Mutations in a nanobody against a TonB C-terminal domain-containing protein

The surface this nanobody covers is a loop rich in proline and leucine, together with neighbouring hydrophobic strand residues, an arginine-bearing edge and the end of the chain. It belongs to a TonB C-terminal domain-containing protein from Oxalobacteraceae. All structures and binding effects described here are inferred by computation, and none has been measured.

Target sequence: MERTPPRTPAAIQLAANIDAYKSLAAQQIMAANGAYTFNGRLPPLLPAIVVLDLSVGPDGELKSVRVHRSRDSEASAAALAAVRRVQELFPPAAHLMHRHARTFDFSETFLFNEQYRFQLRTLSGPQ

Starting nanobody sequence: QVQLQESGGGLVQAGGSLRLSCAASGTTVSDEDMGWYRQAPGKEREFVATIYWIGLTLYADSVKGRFTISRDNAKNTVYLQMNSLKPEDTAVYYCAVADFGSPEWDYWGQGTQVTVSS

The two are predicted to dock like this:
Amino acid sequence: MERTPPRTPAAIQLAANIDAYKSLAAQQIMAANGAYTFNGRLPPLLPAIVVLDLSVGPDGELKSVRVHRSRDSEASAAALAAVRRVQELFPPAAHLMHRHARTFDFSETFLFNEQYRFQLRTLSGPQ
Amino acid sequence: QVQLQESGGGLVQAGGSLRLSCAASGTTVSDEDMGWYRQAPGKEREFVATIYWIGLTLYADSVKGRFTISRDNAKNTVYLQMNSLKPEDTAVYYCAVADFGSPEWDYWGQGTQVTVSS
């Protein structure tokens, strides 16, 4: 019998809207990738920027992750791997989904420095 | 051949506003990283703002909250809206573009003078 994770505010939080959902999902990605991130200000030039499209099911199960826009194949691979490192469910999405939708779709942008460590656009905010 | 033409500079009183324009040719502003830098007499050129090709913006601390970089893709032009201007904003303002994959700003405009009087 596998241990189920305990229910916690982070594991069962219901996002009030799409922006809140993206913030929670971005926090889960950051938490899974501590060795691959950087802190502080963005540099005036970023070596790589990768836009991913994510689709999750009503209960937060990752259904797909795809590169939407990128100019750097190594950074693309790193961004995909970063999302796939998240082992728990993403936040529940059913309450945000259109009637009859099979997935809740959203994007995230990875902002890579010269060491290929990243920040997420959702959490970086206006700089 | 990439060319950048700044305009919109001038003399303005402290607390006033100006909008700088950078018209680009030979490149598409929505496909590149575009930036604004400034240089006051006797000082080094300093970073002001960047708009990355994905539309994300970055500002120097000294201008954050007062300046806004934007672009109009139909006019192939980048703007710098400057509000709440201070005498320390007095400088020549330069537009720059970085080509894909470049670690440096590859092309620069000729600059436009902004003078803020107290």
């Amino acid at each position: 019998m596998e241990r189920t994770p305990p229910r916690t505010p982070a594991a069962i939080q219901l996002a009030a809207n799409i922006d809140a959902y993206k913030s929670l999902a971005a926090q889960q990605i950051m938490a899974a990738n501590g060795a691959y991130t950087f802190n502080g200000r963005l540099p005036p030039l970023l070596p790589a920027i990768v836009v991913l499209d994510l689709s999750v099911g009503p209960d937060g199960e990752l259904k797909s992750v795809r590169v939407h826009r990128s100019r750097d194949s190594e950074a693309s691979a790193a961004a995909l791997a970063a999302v796939r490192r998240v082992q728990e469910l993403f936040p529940p999405a059913a309450h945000l989904m259109h009637r009859h939708a099979r997935t809740f779709d959203f994007s995230e942008t990875f902002l890579f420095n010269e060491q290929y460590r990243f920040q997420l656009r959702t959490l970086s905010g206006p700089q | 051949q990439v060319q950048l033409q700044e305009s919109g500079g001038g003399l303005v009183q402290a607390g006033g506003s100006l909008r700088l324009s950078c018209a680009a040719s030979g490149t598409t502003v929505s496909d590149e990283d575009m930036g604004w830098y400034r240089q006051a007499p006797g000082k080094e050129r300093e970073f002001v703002a960047t708009i990355y090709w994905i539309g994300l913006t970055l500002y120097a601390d000294s201008v954050k909250g007062r300046f806004t970089i934007s672009r109009d893709n139909a006019k192939n032009t980048v703007y710098l809206q400057m509000n709440s201007l201070k005498p320390e904003d007095t400088a020549v303002y330069y537009c720059a573009v970085a080509d894909f994959g470049s670690p440096e700003w590859d092309y620069w405009g000729q600059g436009t003078q902004v003078t803020v009087s107290s």

Residues are numbered sequentially along each chain, without an antibody numbering scheme. At the start, the binder's CDR2 lies across the target's L42 to L46 loop and I49, while CDR1 meets target R71 and CDR3 reaches target L45 and R71. Each step mutates the parent, meaning the best design so far.

1. After F100Q, how well is this binder predicted to bind? Probably better than before. In CDR3, binder F100 rests against target R71, and the glutamine keeps that contact. Binder Y52 also gains a hydrogen bond to the backbone of target P44. A flexible, polar amide may suit the surroundings of a charged arginine better than a phenyl ring does here. F100Q is carried forward.

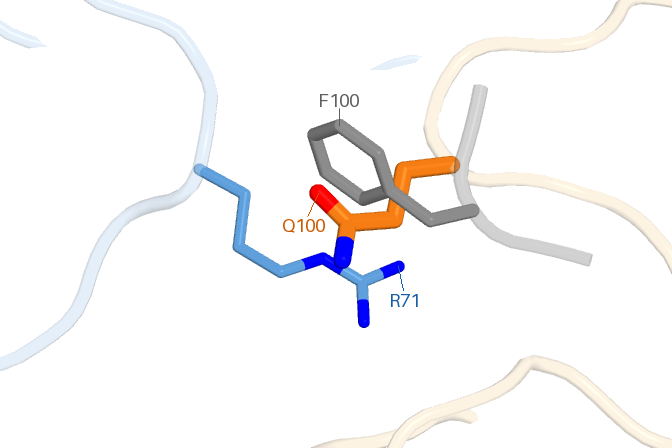
F100Q beside target R71, with the old side chain in gray, the new one in orange and the target in blue. These views use one predicted model apiece and draw its polar contacts as dashes; a bond that most other predictions lack is treated as absent in the text.

2. Is L58F expected to raise, lower or preserve binding to the target? It is expected to lower it. Binder L58, in CDR2, touches target L42 and Q127. Phenylalanine keeps both and also reaches target L46, so an added contact need not mean an improvement. The large, rigid, nonpolar ring may fit awkwardly against the loop. The parent keeps L58.

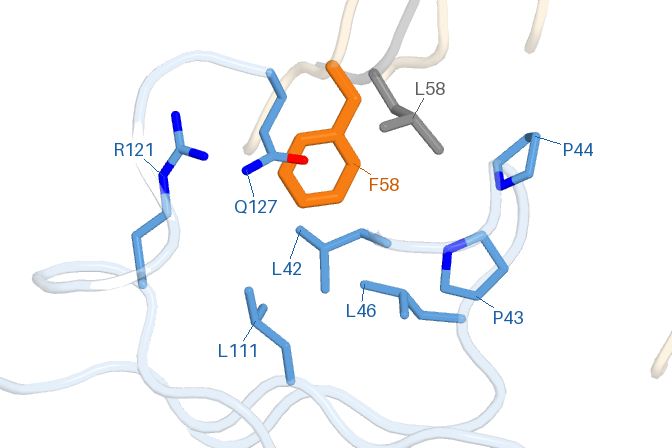
L58F with target L42, P43, P44, L46, L111, R121 and Q127.

3. Is the D33W variant a weaker or stronger partner for the target in the prediction? Much weaker, it appears. Binder D33, in CDR1, lies against target L45, whereas tryptophan spreads over L45, L46 and P47. Binder T50 gains contact with target P44, but binder Y52 loses its hydrogen bond to the P44 backbone and its contact with target L45. The bulky indole may disturb how the whole loop sits on the binder. D33 stays.

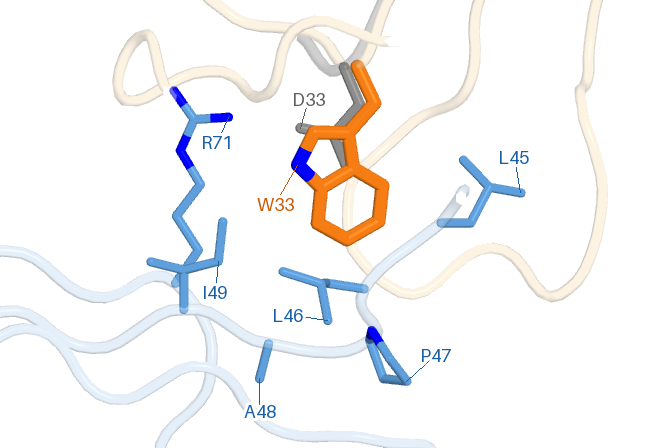
D33W with target L45 through I49 and R71.

4. Is predicted binding impaired by W53F? Yes, it is impaired. Binder W53, in CDR2, lies against target I49, R69 and R71, and phenylalanine meets the same residues. The variant even gains salt bridges, from binder D31 to target R69 and from binder E32 to target R71, so the contacts alone do not explain the decline. Tryptophan's broader, electron-rich ring may simply be a better surface for arginines. W53 is retained.

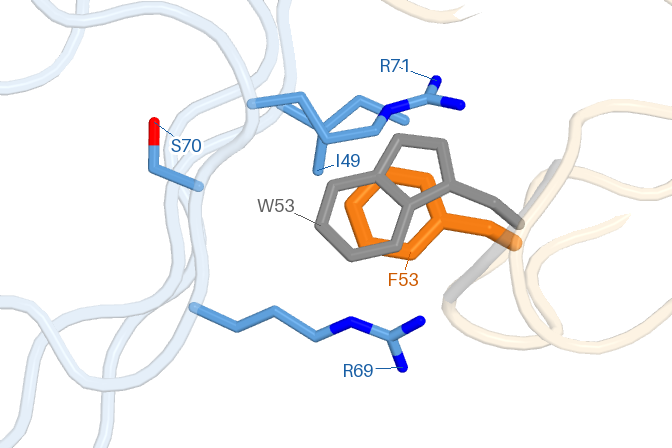
W53F with target I49, R69, S70 and R71.

5. Do E32Y and Y59N together affect how the binder binds the target? They seem to: predicted binding weakens. Binder position 32, in CDR1, only grazes target R71 with either side chain. In CDR2, binder Y59 has marginal contact with target Q127 in the parent, while N59 forms a hydrogen bond with it, backbone to backbone. Binder Y52 meanwhile loses its bond to the target's P44 backbone and its contact with L45. The loop may be less well seated, but neither mutation can be blamed alone. Both are dropped.

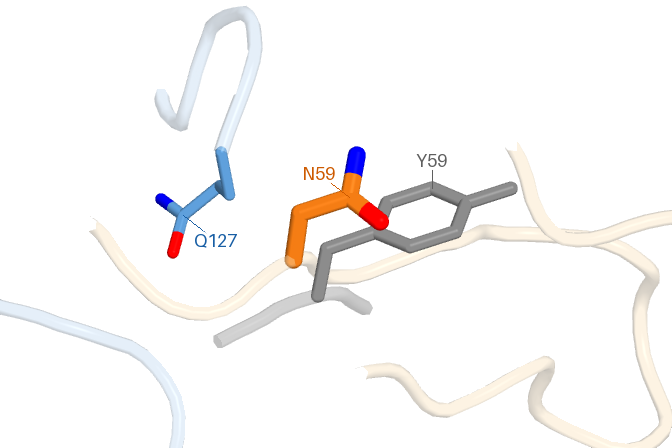
Y59N beside target Q127.

6. Could you check whether L58E is predicted to give the target a stronger partner than the parent? No, it gives a weaker one. Glutamate at binder position 58 keeps the contact with target L42 but loses the one with Q127. A negative charge is costly to shield from water, which may make it a poor neighbour for the target's leucine. The parent is unchanged.

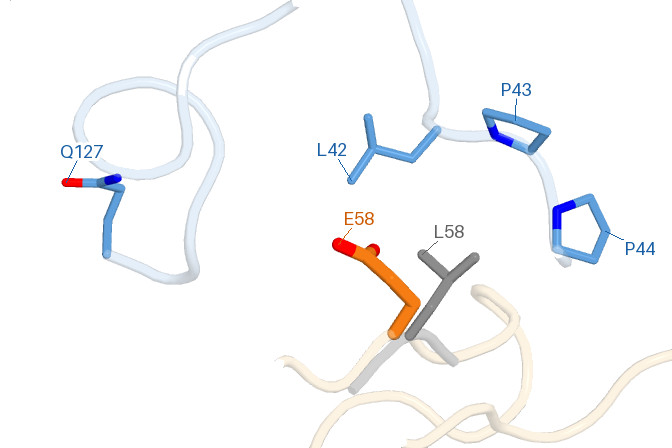
L58E with target L42, P43, P44 and Q127.

7. After Y52R, how well is this binder expected to bind? Probably far less well than before. Binder Y52, in CDR2, hydrogen-bonds to the backbone of target P43 and P44 and nestles against P44, L45, L46 and I49. With arginine, the binder cannot be placed reliably, so its new contacts are unknown. The site appears to suit a ring that covers nonpolar residues while its hydroxyl meets the backbone, a combination that a flexible, charged side chain reproduces poorly. Y52 stays.

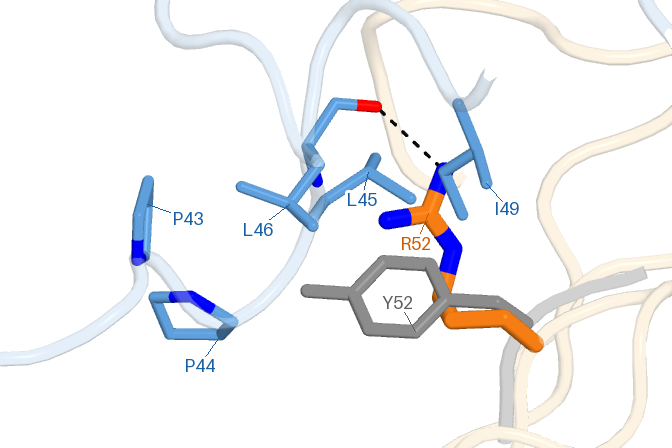
Y52R with target P43, P44, L45, L46 and I49.

8. Does the pair T50L and Y52H raise, lower or preserve computed binding? It lowers it sharply. In the parent, both CDR2 residues hydrogen-bond to the backbone of target P44, and Y52 also has its wider contacts with the loop and I49. The variant yields no dependable model of the complex. Leucine lacks threonine's hydroxyl, and histidine is shorter and more polar than tyrosine. Step 7 makes the loss of Y52 a plausible cause, but the two effects are not separated. Neither mutation is kept.

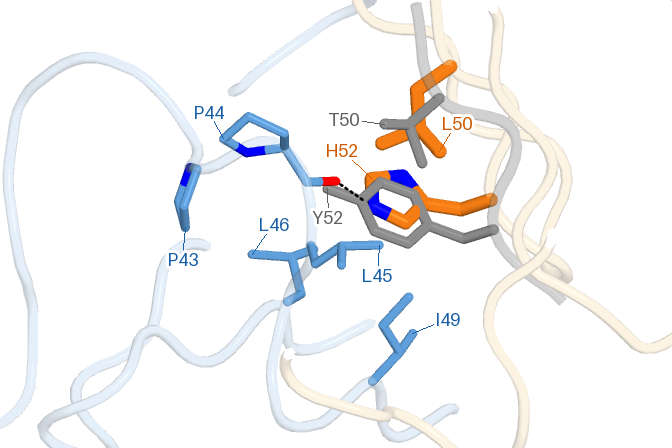
T50L and Y52H with target P43 through L46 and I49.

9. Is the variant with I54V and P103V predicted to be a weaker or stronger partner? Apparently neither. Binder position 54, in CDR2, still touches target I49. In CDR3, binder P103 only brushes target L45 and E114, while valine rests against E114. Binder D31 gains contact and a salt bridge with target R71, and binder W105 reaches target P44, but binder Y52 loses its bond to the P44 backbone. These shifts may cancel, or each may matter little. The parent stands.

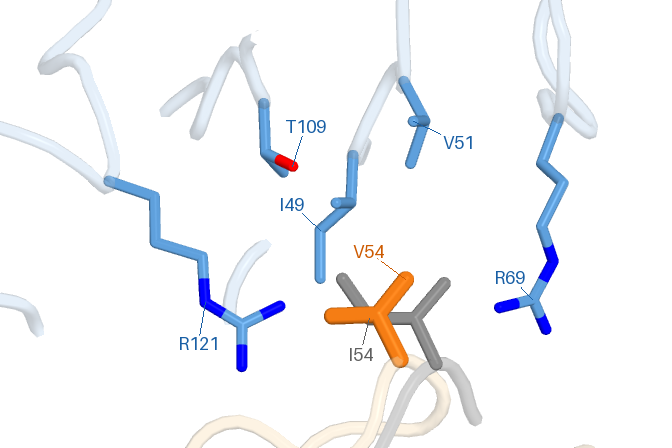
I54V with target I49, V51, R69, T109 and R121.

10. Is modelled binding impaired by W105T? Yes, severely. Binder W105, in CDR3, lies against target L45, and with threonine the binder's position on the target becomes uncertain. A small, polar side chain probably cannot cover that leucine as the broad indole does. A residue with few contacts can evidently still matter a great deal. W105 is retained.

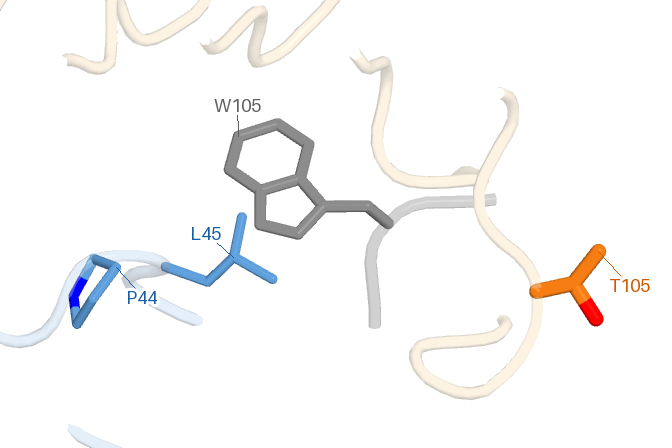
W105T overlaid on the parent's pose, with target P44 and L45.

11. Does L58S affect how the binder is predicted to bind the target? It doesn't appear to. Serine at binder position 58 only skims target L42 and Q127, where leucine makes fuller contact, and binder framework residue K64 gains a hydrogen bond to the backbone of target P126. Either the leucine's contacts contribute little or the new bond makes up for them. This also suggests that glutamate's cost in step 6 comes more from its charge than from lost contact. L58S is not adopted.

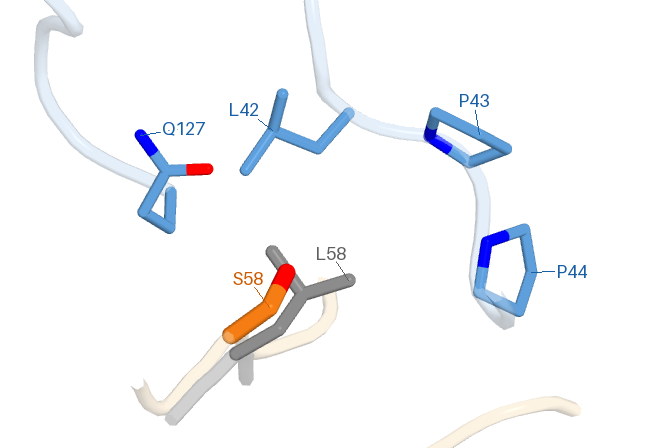
L58S with target L42, P43, P44 and Q127.

12. Could you check whether L58H is expected to give the target a stronger partner than the parent? No, it gives a roughly equivalent one. Histidine keeps the leucine's contact with target L42 and forms hydrogen bonds to the L42 backbone and to target Q127, while binder Y52 loses its bond to the target's P44 backbone. The ability to make polar contacts may explain why this ring is tolerated where phenylalanine is not. The parent keeps L58.

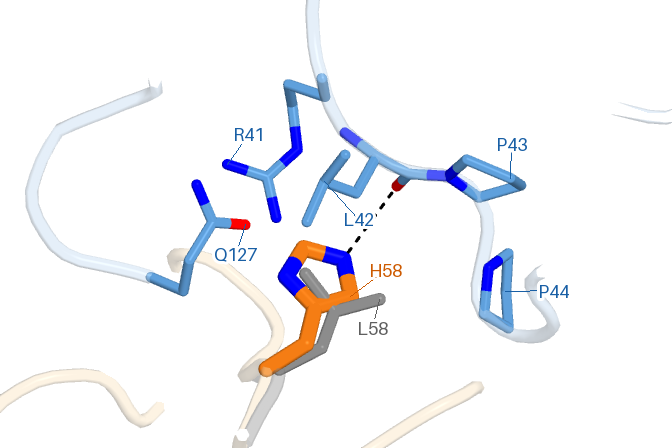
L58H with target R41 through P44 and Q127.

13. After T50I and L56I, how well is this binder predicted to bind? Probably better than before. In CDR2, binder position 50 gives up its hydrogen bond to the target's P44 backbone, leaving only light contact with P44 and L45. Binder position 56 shifts from target L111 to T109 and stays against R121. Elsewhere, binder I54 gains contact with target R69, and binder Y52 loses contact with target L45. Binder Q100 leaves target R71 to hydrogen-bond with the backbone of L46 and P47. The isoleucines may let the interface settle into a better fit, though neither can be credited alone. Both are carried forward.

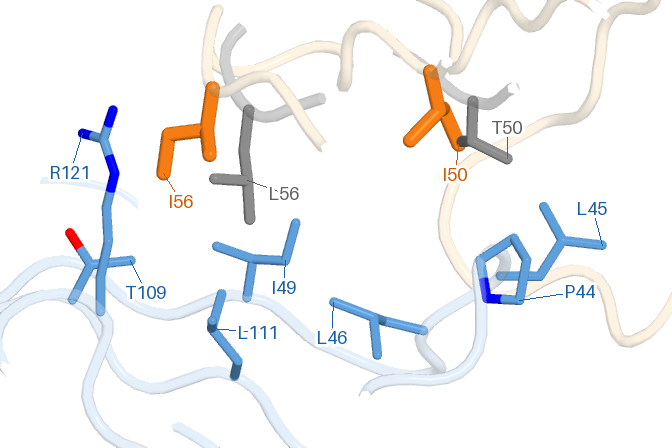
T50I and L56I with target P44, L45, L46, I49, T109, L111 and R121.

14. Does W53M raise, lower or preserve predicted binding? It lowers it greatly. In this parent, binder W53 lies against target S70 and R71, and methionine keeps only R71. Binder D31 loses its backbone hydrogen bond to R71, and binder Y52 and I54 lose target L46 and R69, respectively. New contacts from binder I56, L58 and A98 to target V51, R121 and L45, in that order, do not compensate. Taken with step 4, this suggests that the arginine edge favors a broad aromatic face. W53 stays.

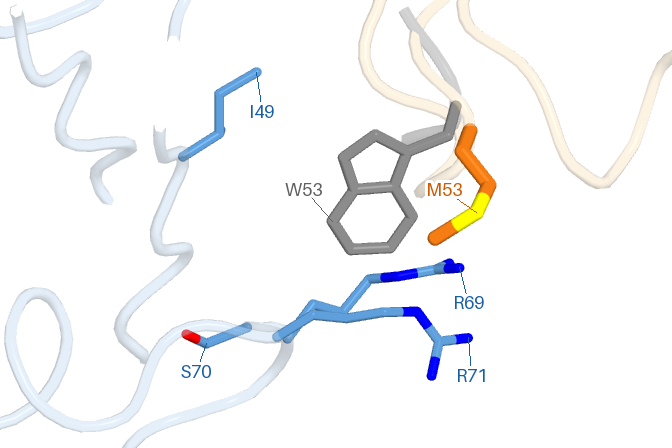
W53M with target I49, R69, S70 and R71.

15. Is the I54V variant a weaker or stronger partner in the prediction? Stronger, it appears. Like isoleucine, valine at binder position 54 touches target I49, V51 and R69 and makes a backbone hydrogen bond to R69, so the contacts do not explain the gain. In step 9, the same mutation comes with P103V on a different parent and changes little. The smaller side chain may fit better once I50 and I56 are present, or P103V may mask its benefit. I54V is kept.

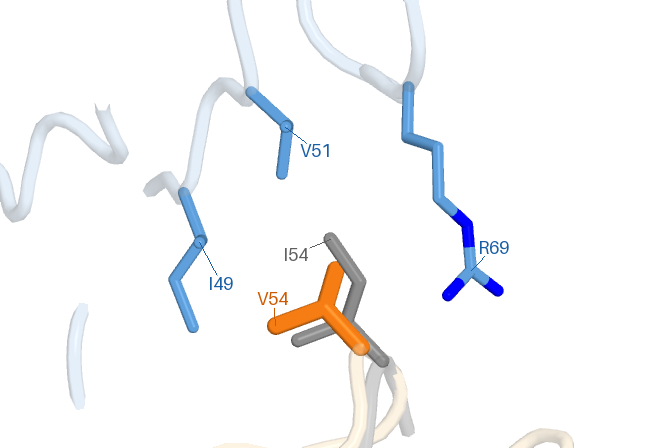
I54V with target I49, V51 and R69.

The best design overall carries T50I, I54V, L56I and F100Q. It is predicted to bind far better than the starting nanobody, and its interface is modelled with confidence.

Final nanobody sequence: QVQLQESGGGLVQAGGSLRLSCAASGTTVSDEDMGWYRQAPGKEREFVAIIYWVGITLYADSVKGRFTISRDNAKNTVYLQMNSLKPEDTAVYYCAVADQGSPEWDYWGQGTQVTVSS

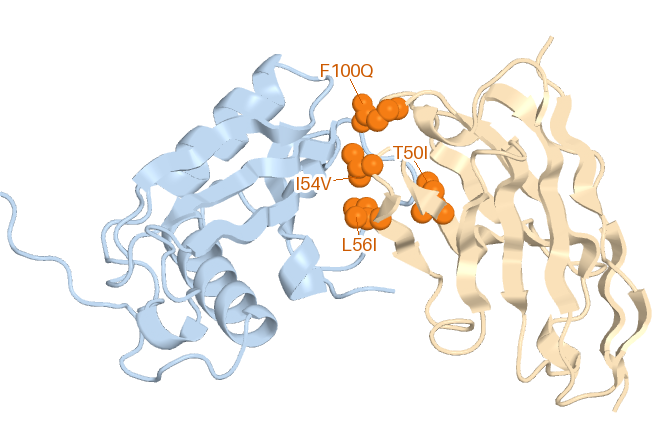
The final complex, with the target in pale blue, the binder in pale orange and the side chains changed by T50I, I54V, L56I and F100Q as orange spheres.

The predictions favor a binder built around three aromatic side chains. Tyrosine at position 52 covers target P44, L46 and I49 and bonds to the loop's backbone. Tryptophan at 53 lies along target R69 to R71, and tryptophan at 105 covers target L45. Around them, the predictions favor branched hydrophobic residues in CDR2: valine at 54 against target I49, V51 and R69, and isoleucines at 50 and 56, tested only as a pair. Glutamine is preferred to phenylalanine at binder position 100, where it ends up bonding to the backbone of target L46 and P47.

Binder position 58 accepts leucine, serine or histidine, but does less well with phenylalanine or glutamate. The changes the predictions most disfavor are a bulky tryptophan at binder position 33 and the loss of the large aromatic side chains at 52, 53 and 105.